Scientist: What surface does this nanobody cover on its target, a bacterial cytoplasmic protein? Both chains are numbered sequentially, without antibody numbering.

Target: MSEDVYQNRFRSAHQCSSGHRKEVLSSSECGCFYCISIFVPAEIEEWVDEDKDGEGQTALCPKCGIDSVIASDSGYPITRDFLSGMHEVWFA

Starting nanobody: QVQLVESGGGMVQPGGSLRLSCAASGFISGDSYMSWVRRAPGKGPEWVSTINLRSGRTSYAESVEGRFTISRDNAKNTLYLQMNSLKPEDTALYYCAKLLKSSGSSGKGYWGQGTQVTVSS

Predicted complex (target, then binder):
Amino acid sequence: MSEDVYQNRFRSAHQCSSGHRKEVLSSSECGCFYCISIFVPAEIEEWVDEDKDGEGQTALCPKCGIDSVIASDSGYPITRDFLSGMHEVWFA
Amino acid sequence: QVQLVESGGGMVQPGGSLRLSCAASGFISGDSYMSWVRRAPGKGPEWVSTINLRSGRTSYAESVEGRFTISRDNAKNTLYLQMNSLKPEDTALYYCAKLLKSSGSSGKGYWGQGTQVTVSS
């Protein structure tokens, strides 16, 4: 029961890793669940998944370049432990 | 079509050095990132290093910072990883990876077949 709830948090957090430009830019911290780095939104150099106006909606990690970024305003913890948990679910 | 071929792996004693190469063909102009990723036996992928091809900025995992250096030879379209002060925990299959814009799914990109690095006394 608690293991299933724990795993569901990682799966749910993945939904906060795309189409999230507004959330990212309003956040104090971001984390990458591929390379397990923590950084501030100002470090993000590139965005993908352009909207109708050509504005990218999904952040790329400034360290590894992968679209595996979650932001603190998502409500998920931006910690190495949580990011590592996401890494195991999505990349192991 | 992007093709990545890694080479330069081998067996080396602790403290030794190796230089890995990644020959790349079919690079799309405007792509900004290339990376080295490694996979130890029984483990998932571990990010090692990335270079931003536009800015030249490099970044490294904590476990390799100060020992490994990523670089690119623009004339040869080749990525390198200079690995110094090698440790047994560096033993892994090393891949170079090129990230491509795709359906917006995380973690997707191109990978080579890998080159084995074994650090053993």
């Amino acid at each position: 029961m608690s293991e299933d709830v724990y795993q569901n948090r990682f799966r749910s957090a993945h939904q906060c890793s795309s189409g999230h430009r507004k959330e990212v830019l309003s956040s104090s911290e971001c984390g990458c669940f591929y390379c397990i780095s923590i950084f501030v939104p100002a470090e993000i150099e590139e965005w993908v998944d352009e909207d109708k106006d050509g504005e990218g909606q999904t952040a790329l990690c400034p360290k590894c370049g992968i679209d595996s970024v979650i932001a603190s305003d998502s409500g998920y913890p931006i910690t190495r432990d949580f990011l590592s948990g996401m890494h195991e679910v999505w990349f192991a | 079509q992007v093709q990545l071929v890694e080479s330069g792996g081998g067996m080396v004693q602790p403290g030794g050095s190796l230089r890995l190469s990644c020959a790349a063909s079919g690079f799309i102009s405007g792509d900004s990132y290339m990376s080295w990723v490694r996979r130890a036996p029984g483990k998932g992928p571990e990010w090692v290093s990335t270079i931003n091809l536009r800015s030249g900025r490099t970044s490294y995992a904590e476990s390799v910072e100060g020992r490994f250096t990523i670089s690119r030879d623009n004339a040869k379209n080749t990525l390198y990883l200079q690995m110094n002060s090698l440790k047994p925990e560096d033993t892994a299959l090393y891949y170079c990876a090129k990230l491509l814009k795709s359906s917006g799914s995380s973690g997707k990109g191109y990978w080579g077949q890998g080159t084995q690095v074994t650090v053993s006394s």

Colleague: Mostly loops, including the target's acidic Glu45 and Glu46 and its Lys63 to Ile66 stretch, plus Phe91 on a helix. All three binder CDR loops take part, alongside framework residues Pro45 and Trp47. Every structure and outcome here is computed, not measured. Each mutant builds on the best design so far, the template.

Scientist: If I drop Ser59→Gln, do I miss a better binder?

Colleague: No, predicted binding declines sharply. Binder Ser59, in CDR2, hydrogen-bonds to the backbone of target Lys63. Glutamine may be too long for that bond, though the mutant has no reliable pose to inspect.

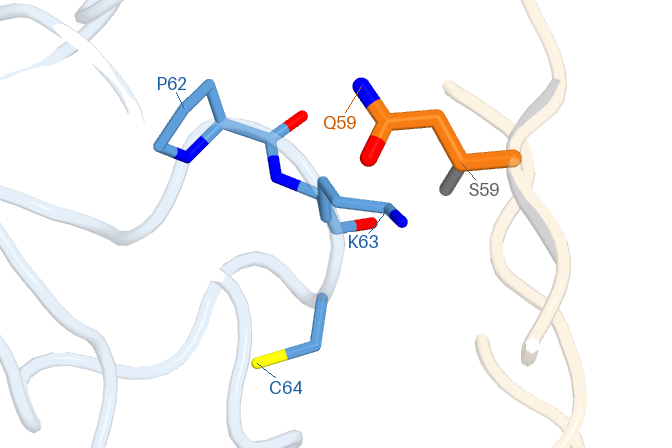
Ser59→Gln overlaid on the template's pose, old side chain gray and new orange, with target Pro62, Lys63 and Cys64 blue. Each close-up shows one of several predicted models, with close polar atoms joined by dashes; the description keeps to bonds found in a majority of the models.

Scientist: How does Ser32→Arg + Tyr33→Arg + Leu99→Ile fare?

Colleague: Worse, in the prediction. In the template's CDR1, Ser32 hydrogen-bonds to target Glu46 and Tyr33 lies against target Glu46, Leu60 and Gly65, while CDR3's Leu99 meets target Ile66. The mutant's placement is uncertain, and no single edit can be blamed.

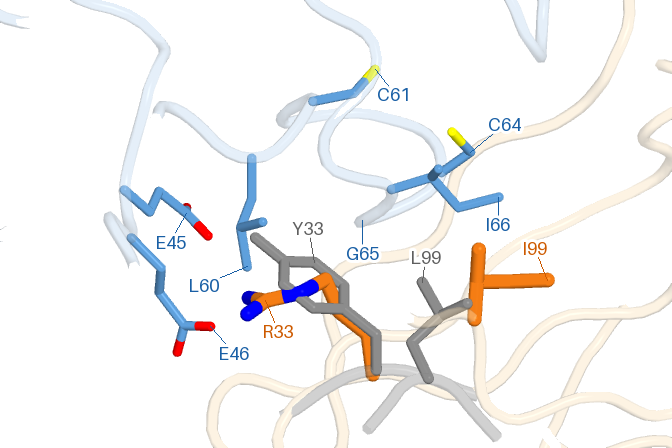
Tyr33→Arg + Leu99→Ile overlaid near target Glu46, Leu60 and Ile66.

Scientist: Describe how Ser32→Pro + Leu100→Ile + Lys101→Arg binds.

Colleague: More tightly, as modelled, so it becomes the template. The pose shifts, and binder Pro32 rests against target Glu46. Two previously unengaged CDR3 positions join in: Ile100 meets target Ile66, and Arg101 forms salt bridges with target Asp49 and Asp67. Arginine's broad charged tip suits paired carboxylates, although the edits share the credit.

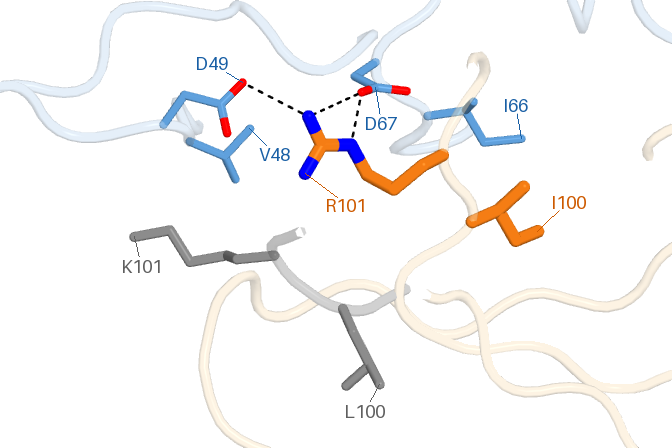
Leu100→Ile + Lys101→Arg in the new pose, near target Asp49, Ile66 and Asp67.

Scientist: Does Tyr33→Leu + Ser59→Asp improve or worsen binding?

Colleague: It greatly worsens predicted binding. The edits remove the binder's tyrosine, now hydrogen-bonded to target Glu45, and its serine bonded to target Lys63. No dependable pose emerges, and either loss could be responsible.

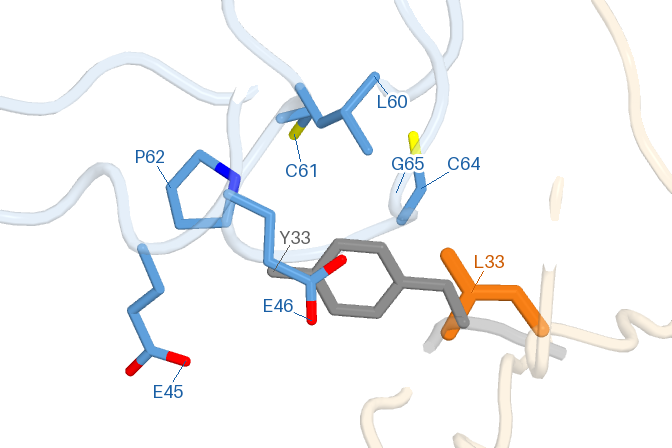
Tyr33→Leu near target Glu45, Glu46 and Leu60.

Scientist: Can Ser102→Ile out-bind the template?

Colleague: No, the prediction is a tie, so serine stays. Isoleucine in CDR3 adds contact with target Ile66 but gives up serine's side-chain hydrogen bonds to target Asp67, which gains a bond from binder Ser103's backbone. The gains and losses may cancel.

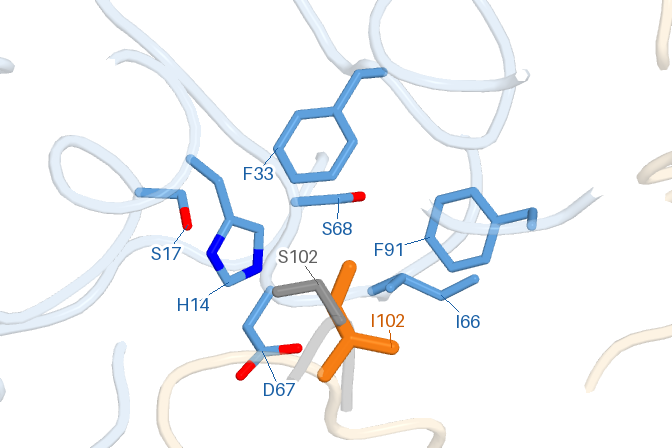
Ser102→Ile near target Ile66, Asp67 and Phe91.

Scientist: Would skipping Pro32→Gly + Tyr33→Val cost me a better binder?

Colleague: No, computed binding falls steeply. The pose moves, binder Gly32 loses target Glu46, and binder Val33 only grazes target Leu60 and Gly65. Smaller side chains probably leave this patch poorly covered, and glycine may loosen the loop.

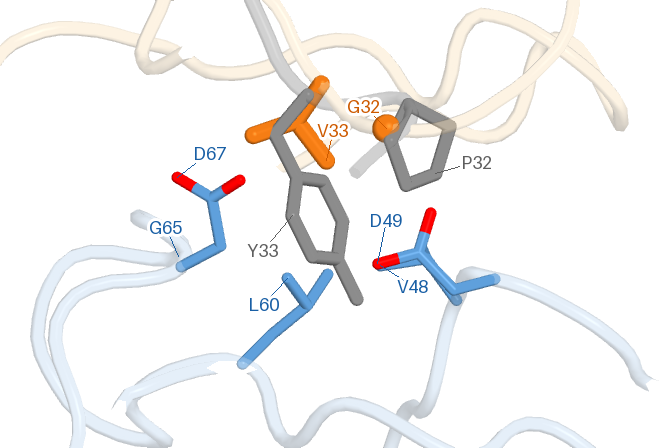
Pro32→Gly + Tyr33→Val in the new pose, near target Leu60 and Gly65.

Scientist: How does Tyr33→Met + Arg101→Ile fare?

Colleague: Far worse, by prediction. Methionine lacks the ring and hydroxyl that engage target Glu45 and Glu46, and isoleucine has no charge for target Asp49 and Asp67. Without a trustworthy pose, those explanations remain inferences.

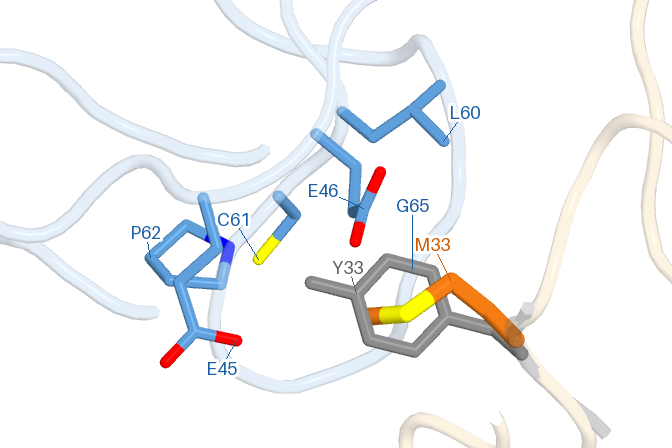
Tyr33→Met near target Glu45, Glu46 and Gly65.

Scientist: How does Arg101→Tyr bind compared with the template?

Colleague: It is expected to bind more weakly. Tyrosine only brushes target Asp67 and Phe91. The salt bridges disappear, as do binder Ser102's side-chain bonds to target Asp67. This single edit suggests that bulk cannot replace arginine's charge and reach.

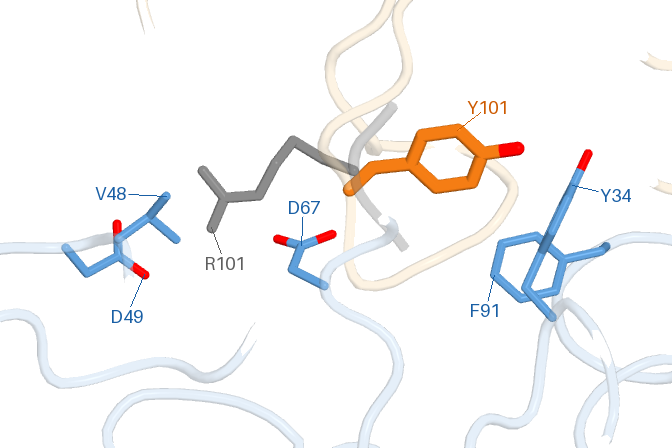
Arg101→Tyr near target Asp49, Asp67 and Phe91.

Scientist: Does Ser102→Ile + Gly104→Tyr help or hurt?

Colleague: It improves predicted binding, and both edits carry forward. Binder Ile102 sits against target Ile66 and Phe91, Tyr104 reaches target Ser18, and the intervening Ser103 gains backbone bonds to target His14 and Asp67. Since isoleucine alone ties, tyrosine appears to supply the gain, at least in its company.

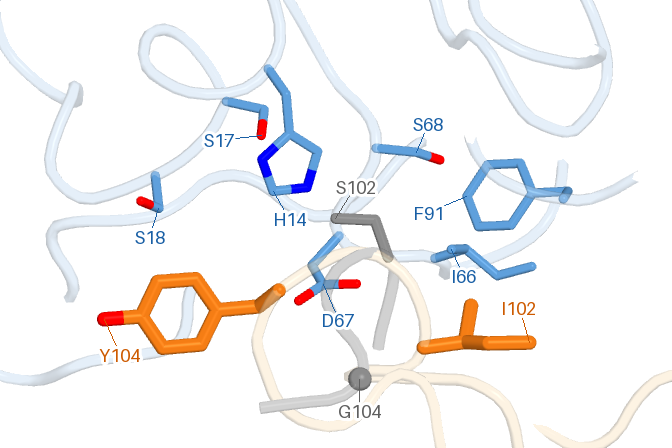
Ser102→Ile + Gly104→Tyr near target Ser18, Ile66 and Phe91.

Scientist: Can Tyr33→Phe + Arg101→Val beat this template?

Colleague: No, it falls far short in the prediction. Phenylalanine preserves the ring's contacts with target Glu46, Leu60 and Gly65, whereas valine loses the salt bridges to target Asp49 and Asp67. That points toward the missing arginine, without proving phenylalanine harmless.

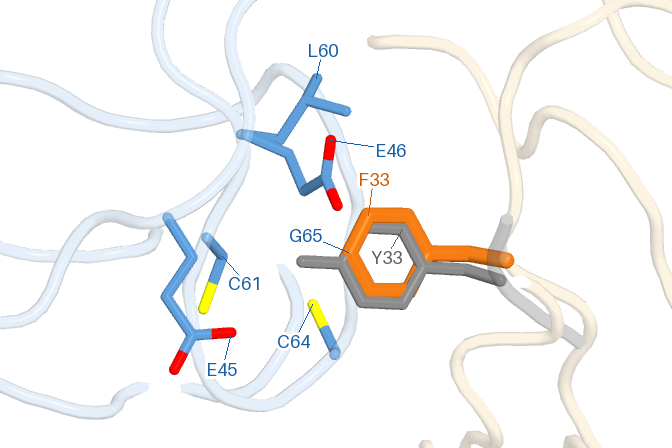
Tyr33→Phe near target Glu46, Leu60 and Gly65.

Scientist: I'm tempted to drop Ser59→Asp + Ser103→Arg. Would I miss anything?

Colleague: No, modelled binding declines. Binder Asp59 trades a hydrogen bond to target Lys63's backbone for a salt bridge with that residue. Binder Arg103 bonds to target Ser18, abandoning serine's place against target Phe33, Asp67, Ser68 and Phe91. The new contacts apparently fail to repay the old ones.

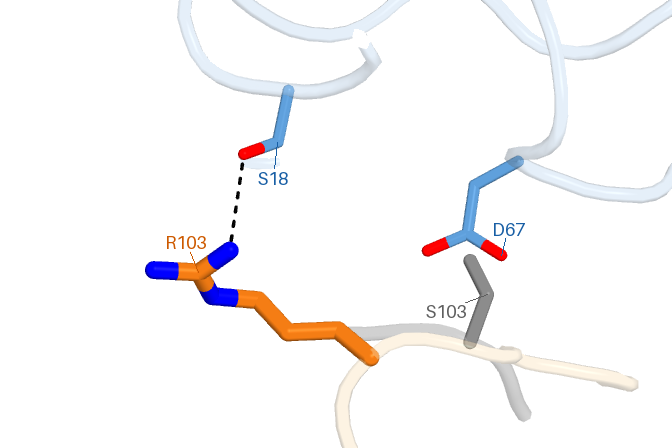
Ser103→Arg in the new pose, near target Ser18 and Asp67.

Scientist: How does Asn52→Arg + Leu99→Val fare?

Colleague: Much worse, as computed. In CDR2, Arg52 turns a marginal contact with target Glu46 into a salt bridge, but the binder's shorter Val99 loses target Tyr34 and Ile66. The pose shifts, and binder Pro45 leaves target His87 and Phe91. Lost packing may outweigh the added charge pairing.

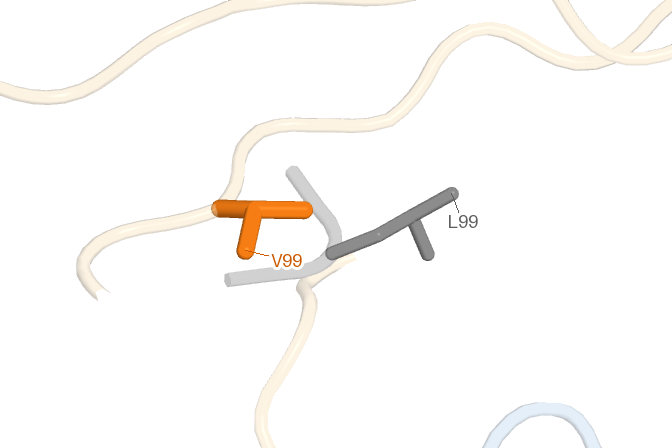
Leu99→Val in the new pose, with no target residue close enough to draw.

Scientist: Describe how Asn52→Phe binds.

Colleague: About as the template does, by prediction, so asparagine stays. The ring settles against target Pro62, Lys63 and Gly65, but binder Leu99 loses target Tyr34 and Ile66. Contact seems to be redistributed with no net benefit.

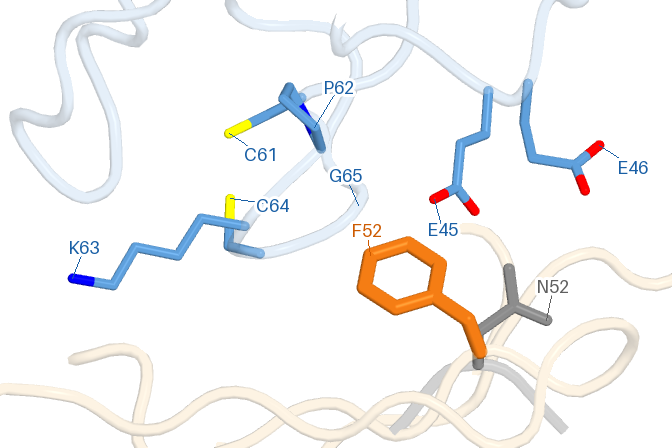
Asn52→Phe near target Pro62, Lys63 and Gly65.

Scientist: Does Ser106→Gly improve or worsen binding?

Colleague: It improves predicted binding and joins the template. Neither residue at this CDR3 position touches the target steadily, and some contacts vanish, including binder Tyr104's with target Ser18. The contacts don't explain the gain; glycine might permit a more comfortable loop shape.

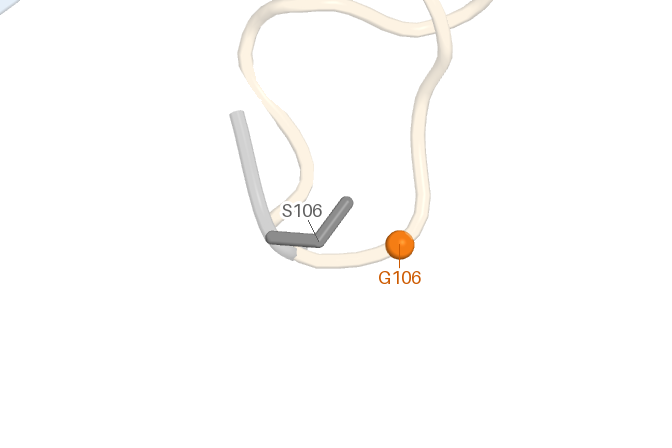
Ser106→Gly, with no target residue close enough to draw.

Scientist: Can Arg101→Tyr out-bind the updated template?

Colleague: No, its computed binding falls far short. Arginine's salt bridges and its packing against target Val48 give way to a glancing contact with target Asp67. New hydrogen bonds from binder Tyr33 and Ser35 apparently cannot compensate.

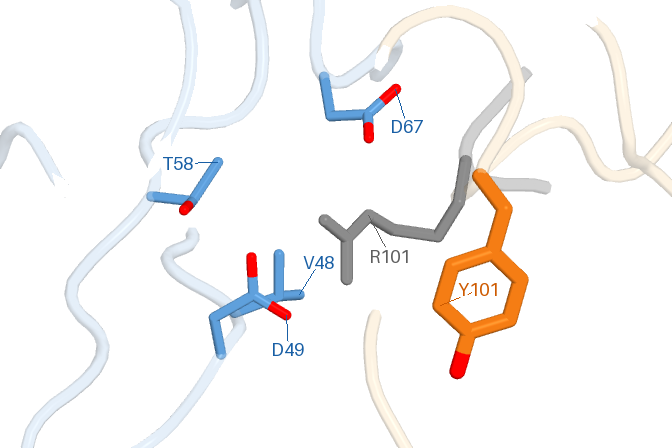
Arg101→Tyr near target Val48, Asp49 and Asp67.

Scientist: If I discard Ile100→Tyr + Ser105→Leu, do I lose a better binder?

Colleague: Yes, keep it; it is predicted to bind better and becomes the template. Binder Ile100 has no steady contact by now, whereas tyrosine reaches target Val48, and binder Pro45 regains packing against target His87. Binder position 105 has no stable partner before or after. The ring's hydrophobic contact is a plausible cause, but neither edit is isolated.

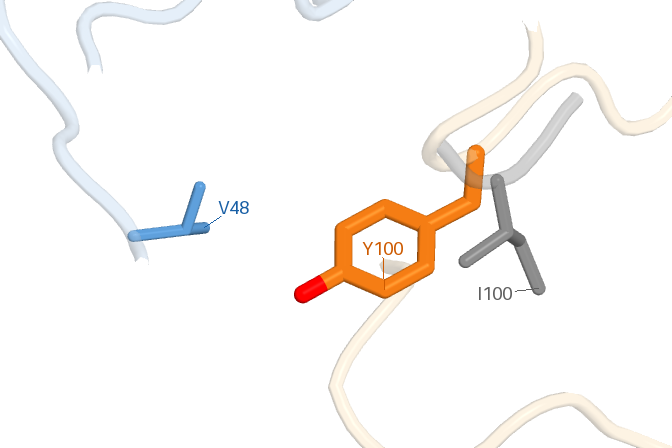
Ile100→Tyr beside target Val48.

Scientist: How does Pro32→His + Tyr100→Ile + Gly107→Trp fare?

Colleague: Far worse, as modelled. Binder His32 hydrogen-bonds to target Glu46, Ile100 swaps target Val48 for Ile66, and CDR3's Trp107 newly covers target Tyr34, Ile66 and Phe91. However, the pose shifts, and binder Pro45 loses target His87 and Phe91. The bulky tryptophan may displace the framework.

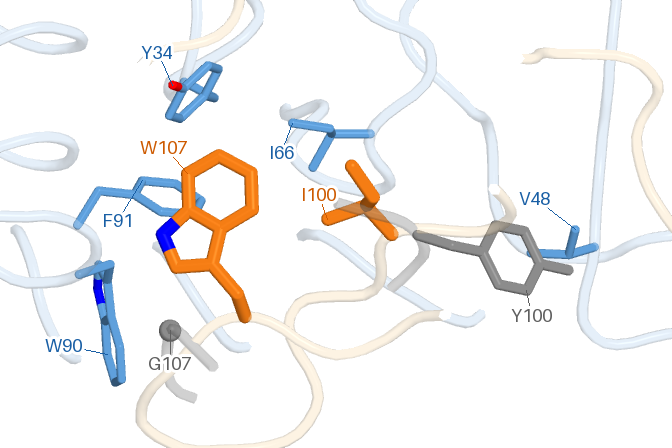
Tyr100→Ile + Gly107→Trp near target Tyr34, Val48, Ile66 and Phe91.

Scientist: Describe how Arg101→Ile + Tyr104→Gly binds.

Colleague: Much more weakly, the prediction says. Binder Ile101 cannot form the salt bridges, and Gly104 loses tyrosine's backbone bond to target Asp67. Both may contribute, consistent with the other mutants lacking this arginine.

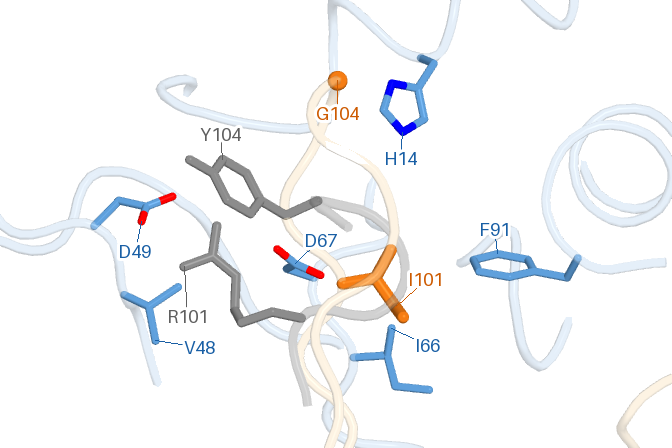
Arg101→Ile + Tyr104→Gly near target His14, Asp49 and Asp67.

Scientist: Which design is best overall?

Colleague: The one carrying Ser32→Pro + Leu100→Tyr + Lys101→Arg + Ser102→Ile + Gly104→Tyr + Ser105→Leu + Ser106→Gly. It is predicted to bind far better than the start, with a confidently modelled interface.

Its sequence: QVQLVESGGGMVQPGGSLRLSCAASGFISGDPYMSWVRRAPGKGPEWVSTINLRSGRTSYAESVEGRFTISRDNAKNTLYLQMNSLKPEDTALYYCAKLYRISYLGGKGYWGQGTQVTVSS

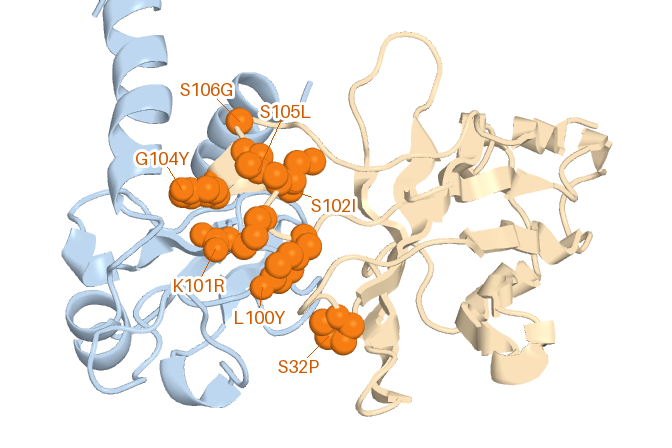
The final complex, target pale blue and binder pale orange, with side chains that differ from the start as orange spheres.

Scientist: So what does this target want from a binder?

Colleague: Most clearly, the predictions favor arginine at binder position 101, bridging target Asp49 and Asp67. Around it they favor hydrophobic packing: binder Leu99 and Ile102 against target Tyr34 and Ile66, and binder Tyr100 against target Val48. The binder's small Ser103 and the backbone of its Tyr104 hydrogen-bond to target Asp67, while glycine suits binder position 106.

Elsewhere, the favored design keeps the aromatic Tyr33 over target Gly65, the short, polar Ser59 at target Lys63, and Arg54 and Arg57 paired with target Glu46 and Glu45. Its framework Pro45 and Trp47 add packing, though no edit probes those two or the CDR2 arginines.

The predictions argue against removing binder Arg101's charge or lengthening Ser59 and, less directly, against losing the ring at 33, shortening Leu99, or adding bulk at 103 or 107. They give little reward for a new contact that displaces established ones.